Side-chain changes in a nanobody against SH3 domain-binding glutamic acid-rich-like protein

Target, SH3 domain-binding glutamic acid-rich-like protein: MTVTLFYASVSGNQEVKKQQQRIMMVLDGCNIPYNLVDICQSNEDKELMRKLVGDSKALPPQICNGNDYCGDFKAFENAVEMETLKQFLKLQ

Starting nanobody: QLQLVESGGGLVQAGGSLRLSCTASGSTWYEGWFRQGPGKEREFVAYIFVDDGSTYYADSVKGRFTISRDNAKNTLYLQMNSLKSEDTAVYYCAAYASGRTAQRVWGKGTRVTVSS

The target site combined a helical face, bearing Gln21, Met24, Met25 and Asp28, with a strand running from Asn35 to Asp38. All structures and binding outcomes were computational estimates, and none was measured. Numbering is sequential along each chain, and residues belong to the nanobody unless assigned to the target. Each mutant was compared with its parent sequence, the best design up to that point.

1. On this prediction, W29Y/S98R would make binding stronger. Tyr29 lay against target Tyr7, Met24 and Leu36, as tryptophan had, while position 98 made no lasting contact in either form. Asp51 and Asp52 lost their salt bridges to target Lys17, so the contacts did not explain the gain. Both changes were kept.

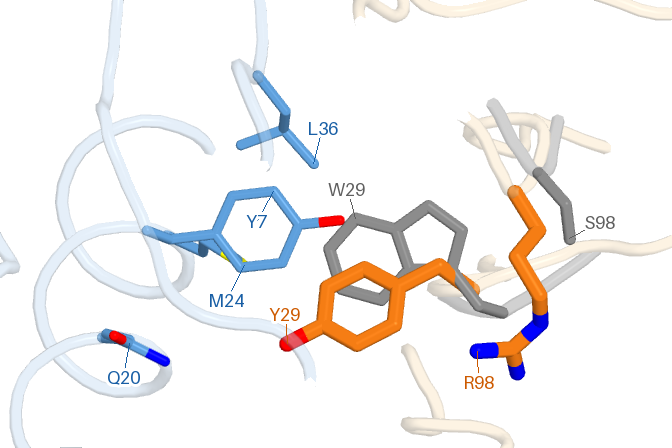
W29Y/S98R with target Tyr7, Met24 and Leu36; old side chains are gray, new ones orange and target residues blue. Each close-up shows one of several predicted models, with close polar atoms joined by dashes; the description keeps to bonds found in a majority of the models.

2. Judged against the parent sequence, D52K/Y56S conferred diminished predicted binding and was dropped. Both original residues had hydrogen-bonded to target Gln21. Lys52 instead sat near target Lys17, probably repelling it, and the short Ser56 retained contact only with target Met25.

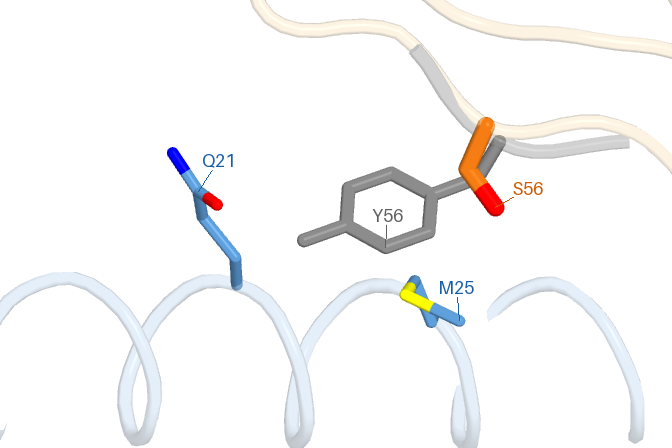
Y56S with target Gln21 and Met25.

3. Engineered into the parent sequence, Y29W/T101I loosened modelled binding and was not kept. Trp29 lacked tyrosine's contact with target Met24, while position 101 remained peripheral. Asp52 regained its salt bridge to target Lys17, but Arg100 lost packing against target Gln41 and Asp45. Together with the first mutant, this suggested that tyrosine fitted position 29 better, though neither comparison isolated it.

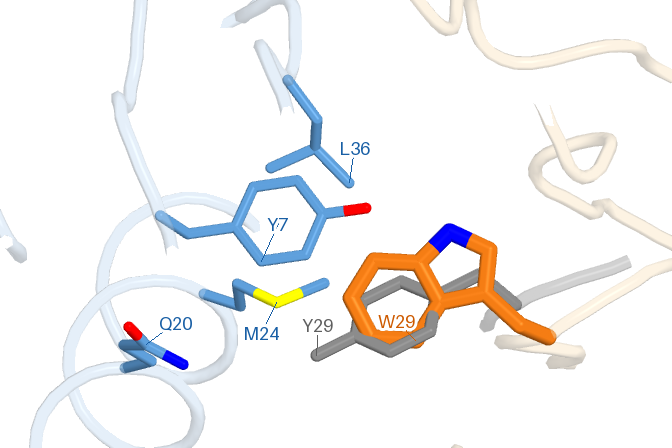
Y29W with target Tyr7, Met24 and Leu36.

4. Y30A/G99R was predicted to make binding stronger, and both changes were carried forward. Ala30 gave up a hydrogen bond to target Asp28 and most contact with target Met24; position 99 stayed marginal. Elsewhere, Phe44, Tyr96 and Arg100 gained contacts with target Met25, Met24 and Gln41, respectively, while Arg104 lost its hydrogen bond to target Tyr34. Removing the ring may have let neighbouring residues settle closer.

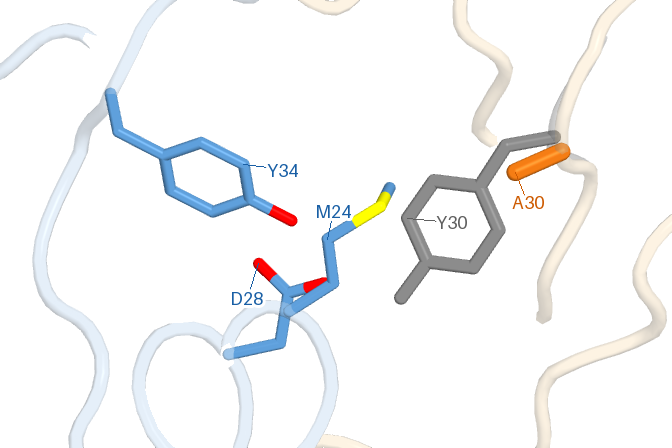
Y30A with target Met24, Asp28 and Tyr34.

5. Relative to the parent sequence, Y47D/R100Y greatly diminished computed binding and was discarded. Tyr47 had hydrogen-bonded to target Asp28, and Arg100 had paired with target Asp45. The mutant could not be placed reliably, but adding an acid near one carboxylate and removing another's partner were plausible penalties.

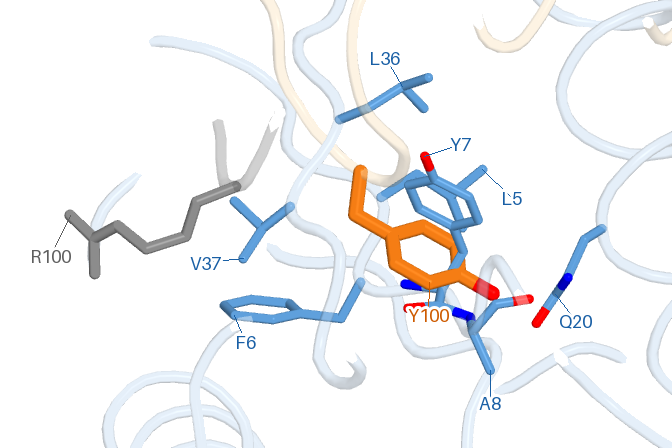
R100Y laid onto the parent's pose, with target Tyr7, Leu36 and Val37.

6. Introduced into the parent sequence, F49S/D51W sharply loosened predicted binding and was rejected. Phe49 had covered target Gln21 and Met24, whereas Asp51 only grazed target Ser9. Serine probably left the helix uncovered, and tryptophan may have added crowding, although the new geometry was uncertain.

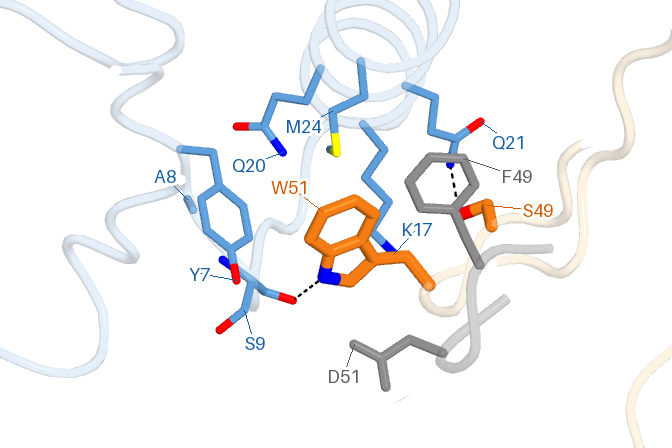
F49S/D51W with target Ser9, Gln21 and Met24.

7. On this prediction, Y96W/R104I would make binding much weaker, so the parent sequence stood. Tyr96 had rested against target Met24, Tyr34 and Leu36, and Arg104 had formed a salt bridge with target Asp28. No dependable arrangement emerged; isoleucine could not supply the charge, and tryptophan may have been too large.

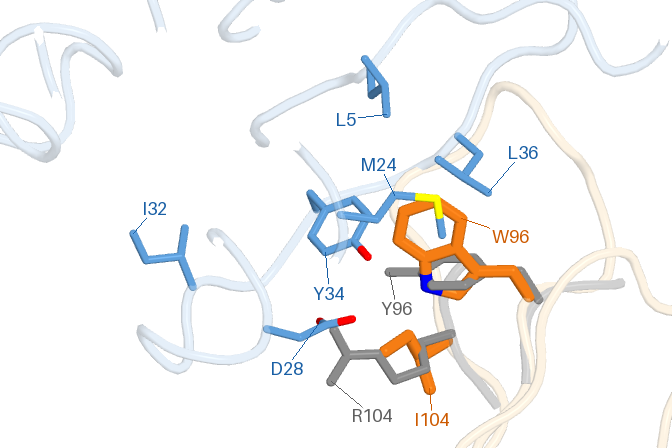
Y96W/R104I laid onto the parent's pose, with target Met24, Asp28 and Tyr34.

8. Compared with the parent sequence, Y29F/S54A conferred far poorer modelled binding and was set aside. Each change removed a hydroxyl: that of Tyr29, whose ring met target Tyr7, Met24 and Leu36, and that of Ser54, a hydrogen-bond partner of target Lys18. With the mutant's placement unresolved, either loss could have mattered.

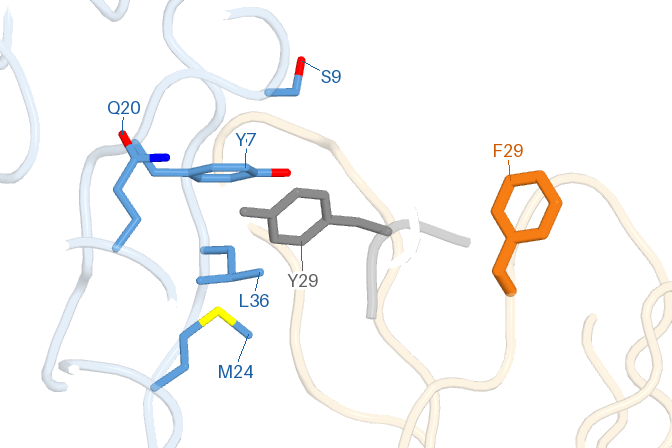
Y29F laid onto the parent's pose, with target Tyr7, Gln20 and Met24.

9. Built into the parent sequence, F49R/R99F was expected to loosen binding severely and was dropped. Arg99 had only brushed target Asp38 and Gln41. The new contacts were uncertain, but a charged group at position 49 seemed a poor substitute for a ring against nonpolar target Met24.

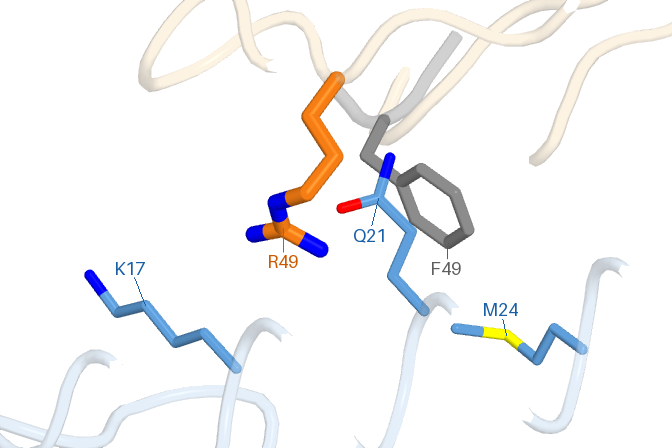
F49R with target Lys17, Gln21 and Met24.

10. R98H/R104S was computed to make binding much weaker and was not retained. Arg98 had lain at the fringe, near target Ser9 and Gln41. Although no reliable complex resulted, serine could not reproduce the salt bridge from Arg104 to target Asp28, a likely cost.

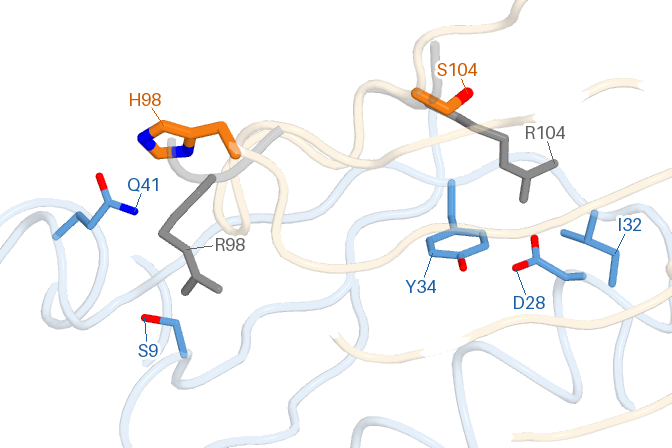
R98H/R104S laid onto the parent's pose, with target Ser9, Asp28 and Gln41.

11. Judged against the parent sequence, S54M/A102F greatly diminished predicted binding and was discarded. Ser54 had hydrogen-bonded to target Lys18, and Ala102 had paired backbone to backbone with target Leu36. The mutant's orientation was unclear, but methionine lacked the hydroxyl, and a phenyl ring may have held the backbones apart.

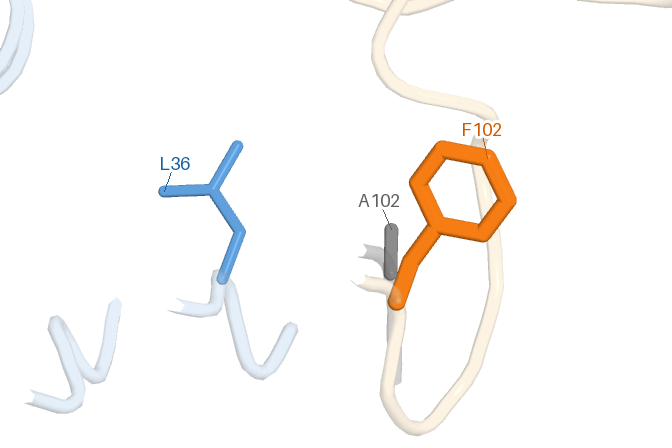
A102F with target Leu36.

12. Engineered into the parent sequence, Y29I/F49Q loosened modelled binding drastically and was rejected. Both original rings had bordered target Met24. Branched isoleucine and polar glutamine presumably could not replace those flat surfaces, though their own contacts could not be assigned.

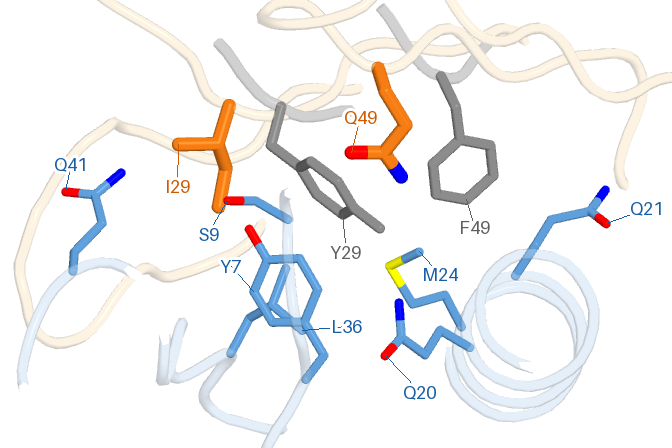
Y29I/F49Q with target Tyr7, Gln21, Met24 and Leu36.

13. On this prediction, F49L/D52M would make binding far weaker, and neither change was kept. Methionine removed the carboxylate at position 52, which had hydrogen-bonded to target Gln21. Leucine stayed hydrophobic but perhaps covered target Gln21 and Met24 less well than phenylalanine; the model was too uncertain to tell.

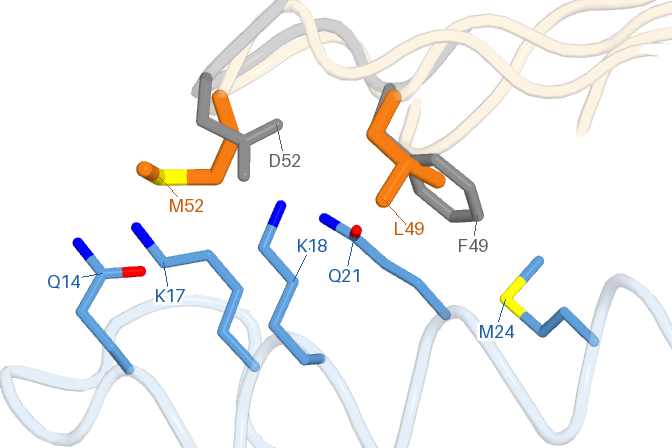
F49L/D52M laid onto the parent's pose, with target Lys18, Gln21 and Met24.

14. Relative to the parent sequence, A97G/R99G conferred improved computed binding and was carried forward. Position 97 still made no persistent contact, and position 99 still skimmed target Asp38 and Gln41. Between them, Arg98 gained a backbone hydrogen bond to target Gln41, suggesting that the glycines let the loop adjust.

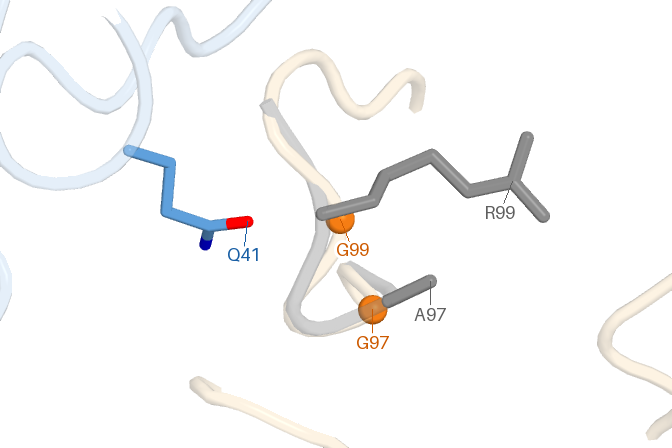
A97G/R99G with target Gln41.

15. Introduced into the parent sequence, A102Y/R104E greatly loosened predicted binding and was dropped. No trustworthy geometry was obtained. Glutamate probably repelled target Asp28, formerly the partner of Arg104, while tyrosine may have obstructed backbone pairing with target Leu36.

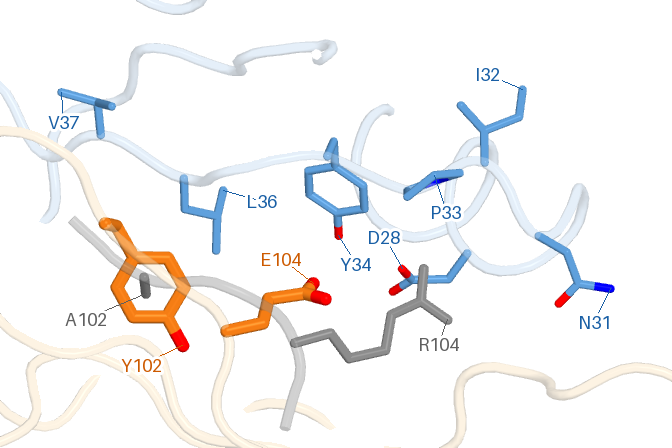
A102Y/R104E with target Asp28, Tyr34 and Leu36.

16. A102E/Q103Y was predicted to make binding much weaker and was set aside. Ala102 and Gln103 had followed the target strand at Leu36 and Asn35. Added charge and bulk may have disturbed this close approach, although the mutant's position remained undetermined.

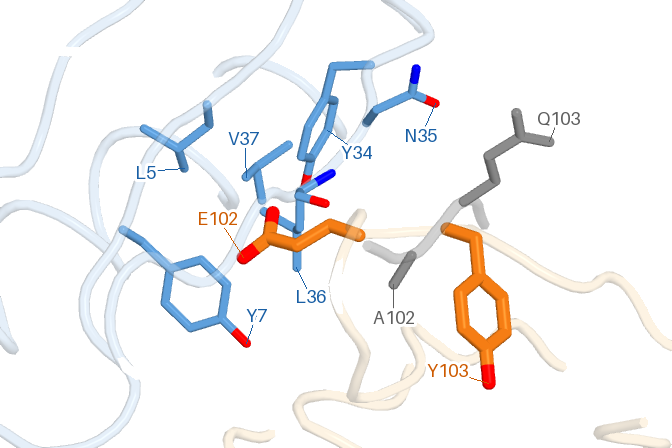
A102E/Q103Y laid onto the parent's pose, with target Asn35, Leu36 and Val37.

17. Compared with the parent sequence, Y47V/G99H conferred much poorer modelled binding and was not retained. Valine lacked the reach and hydroxyl with which Tyr47 had engaged target Asp28, and histidine may have restricted the loop near target Gln41. Neither explanation could be checked against a reliable structure.

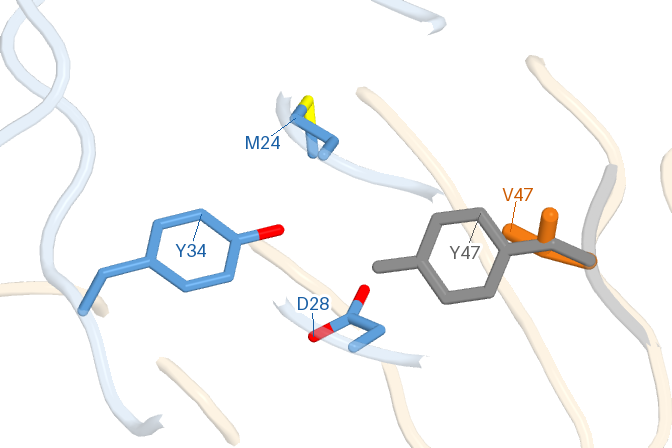
Y47V laid onto the parent's pose, with target Met24, Asp28 and Tyr34.

18. Built into the parent sequence, F49Y/D52T was computed to loosen binding greatly and was rejected. Tyr49 preserved the ring contacts and added hydrogen bonds to the target backbone at Gln21 and Met25. Thr52 still bonded to target Gln21 but lacked aspartate's salt bridge to target Lys18. Although Tyr96 and Thr101 gained contacts, Tyr47 and Tyr56 lost their hydrogen bonds to target Asp28 and Gln21, respectively. The new interactions apparently did not repay the disruption along the helix.

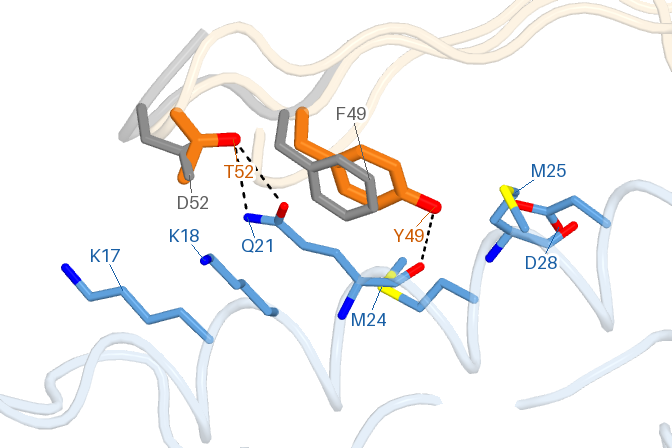
F49Y/D52T with target Lys18, Gln21, Met25 and Asp28.

The best design was mutant 14, which differed from the start by W29Y/Y30A/A97G/S98R. Its interface was modelled with confidence, and its predicted binding was far better than that of the starting nanobody.

Final nanobody: QLQLVESGGGLVQAGGSLRLSCTASGSTYAEGWFRQGPGKEREFVAYIFVDDGSTYYADSVKGRFTISRDNAKNTLYLQMNSLKSEDTAVYYCAAYGRGRTAQRVWGKGTRVTVSS

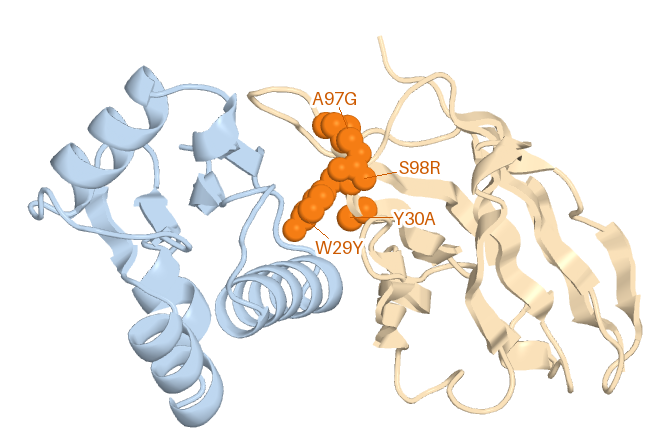
The final complex, with the target pale blue, the nanobody pale orange and side chains differing from the start as orange spheres.

The predictions favored aromatic cover around target Met24, supplied by Tyr29, Phe49 and Tyr96, with polar partners along the same helix. Target Asp28 was served by the hydroxyl of Tyr47 and the positive charge of Arg104, while Asp52, Ser54 and Tyr56 engaged the patch formed by target Lys18 and Gln21. Along the strand, Arg100 and a small Ala102 paired with the target backbone at Asp38 and Leu36, and Arg100 also reached target Asp45. Small residues at positions 30, 97 and 99 appeared to help these contacts settle.

The predictions disfavored mutants that replaced Phe49, even conservatively, removed the partners of target Asp28 at positions 47 or 104, enlarged Ala102, or put positive charge near target Lys17. Because the changes came in pairs, these preferences remained inferences for any single position.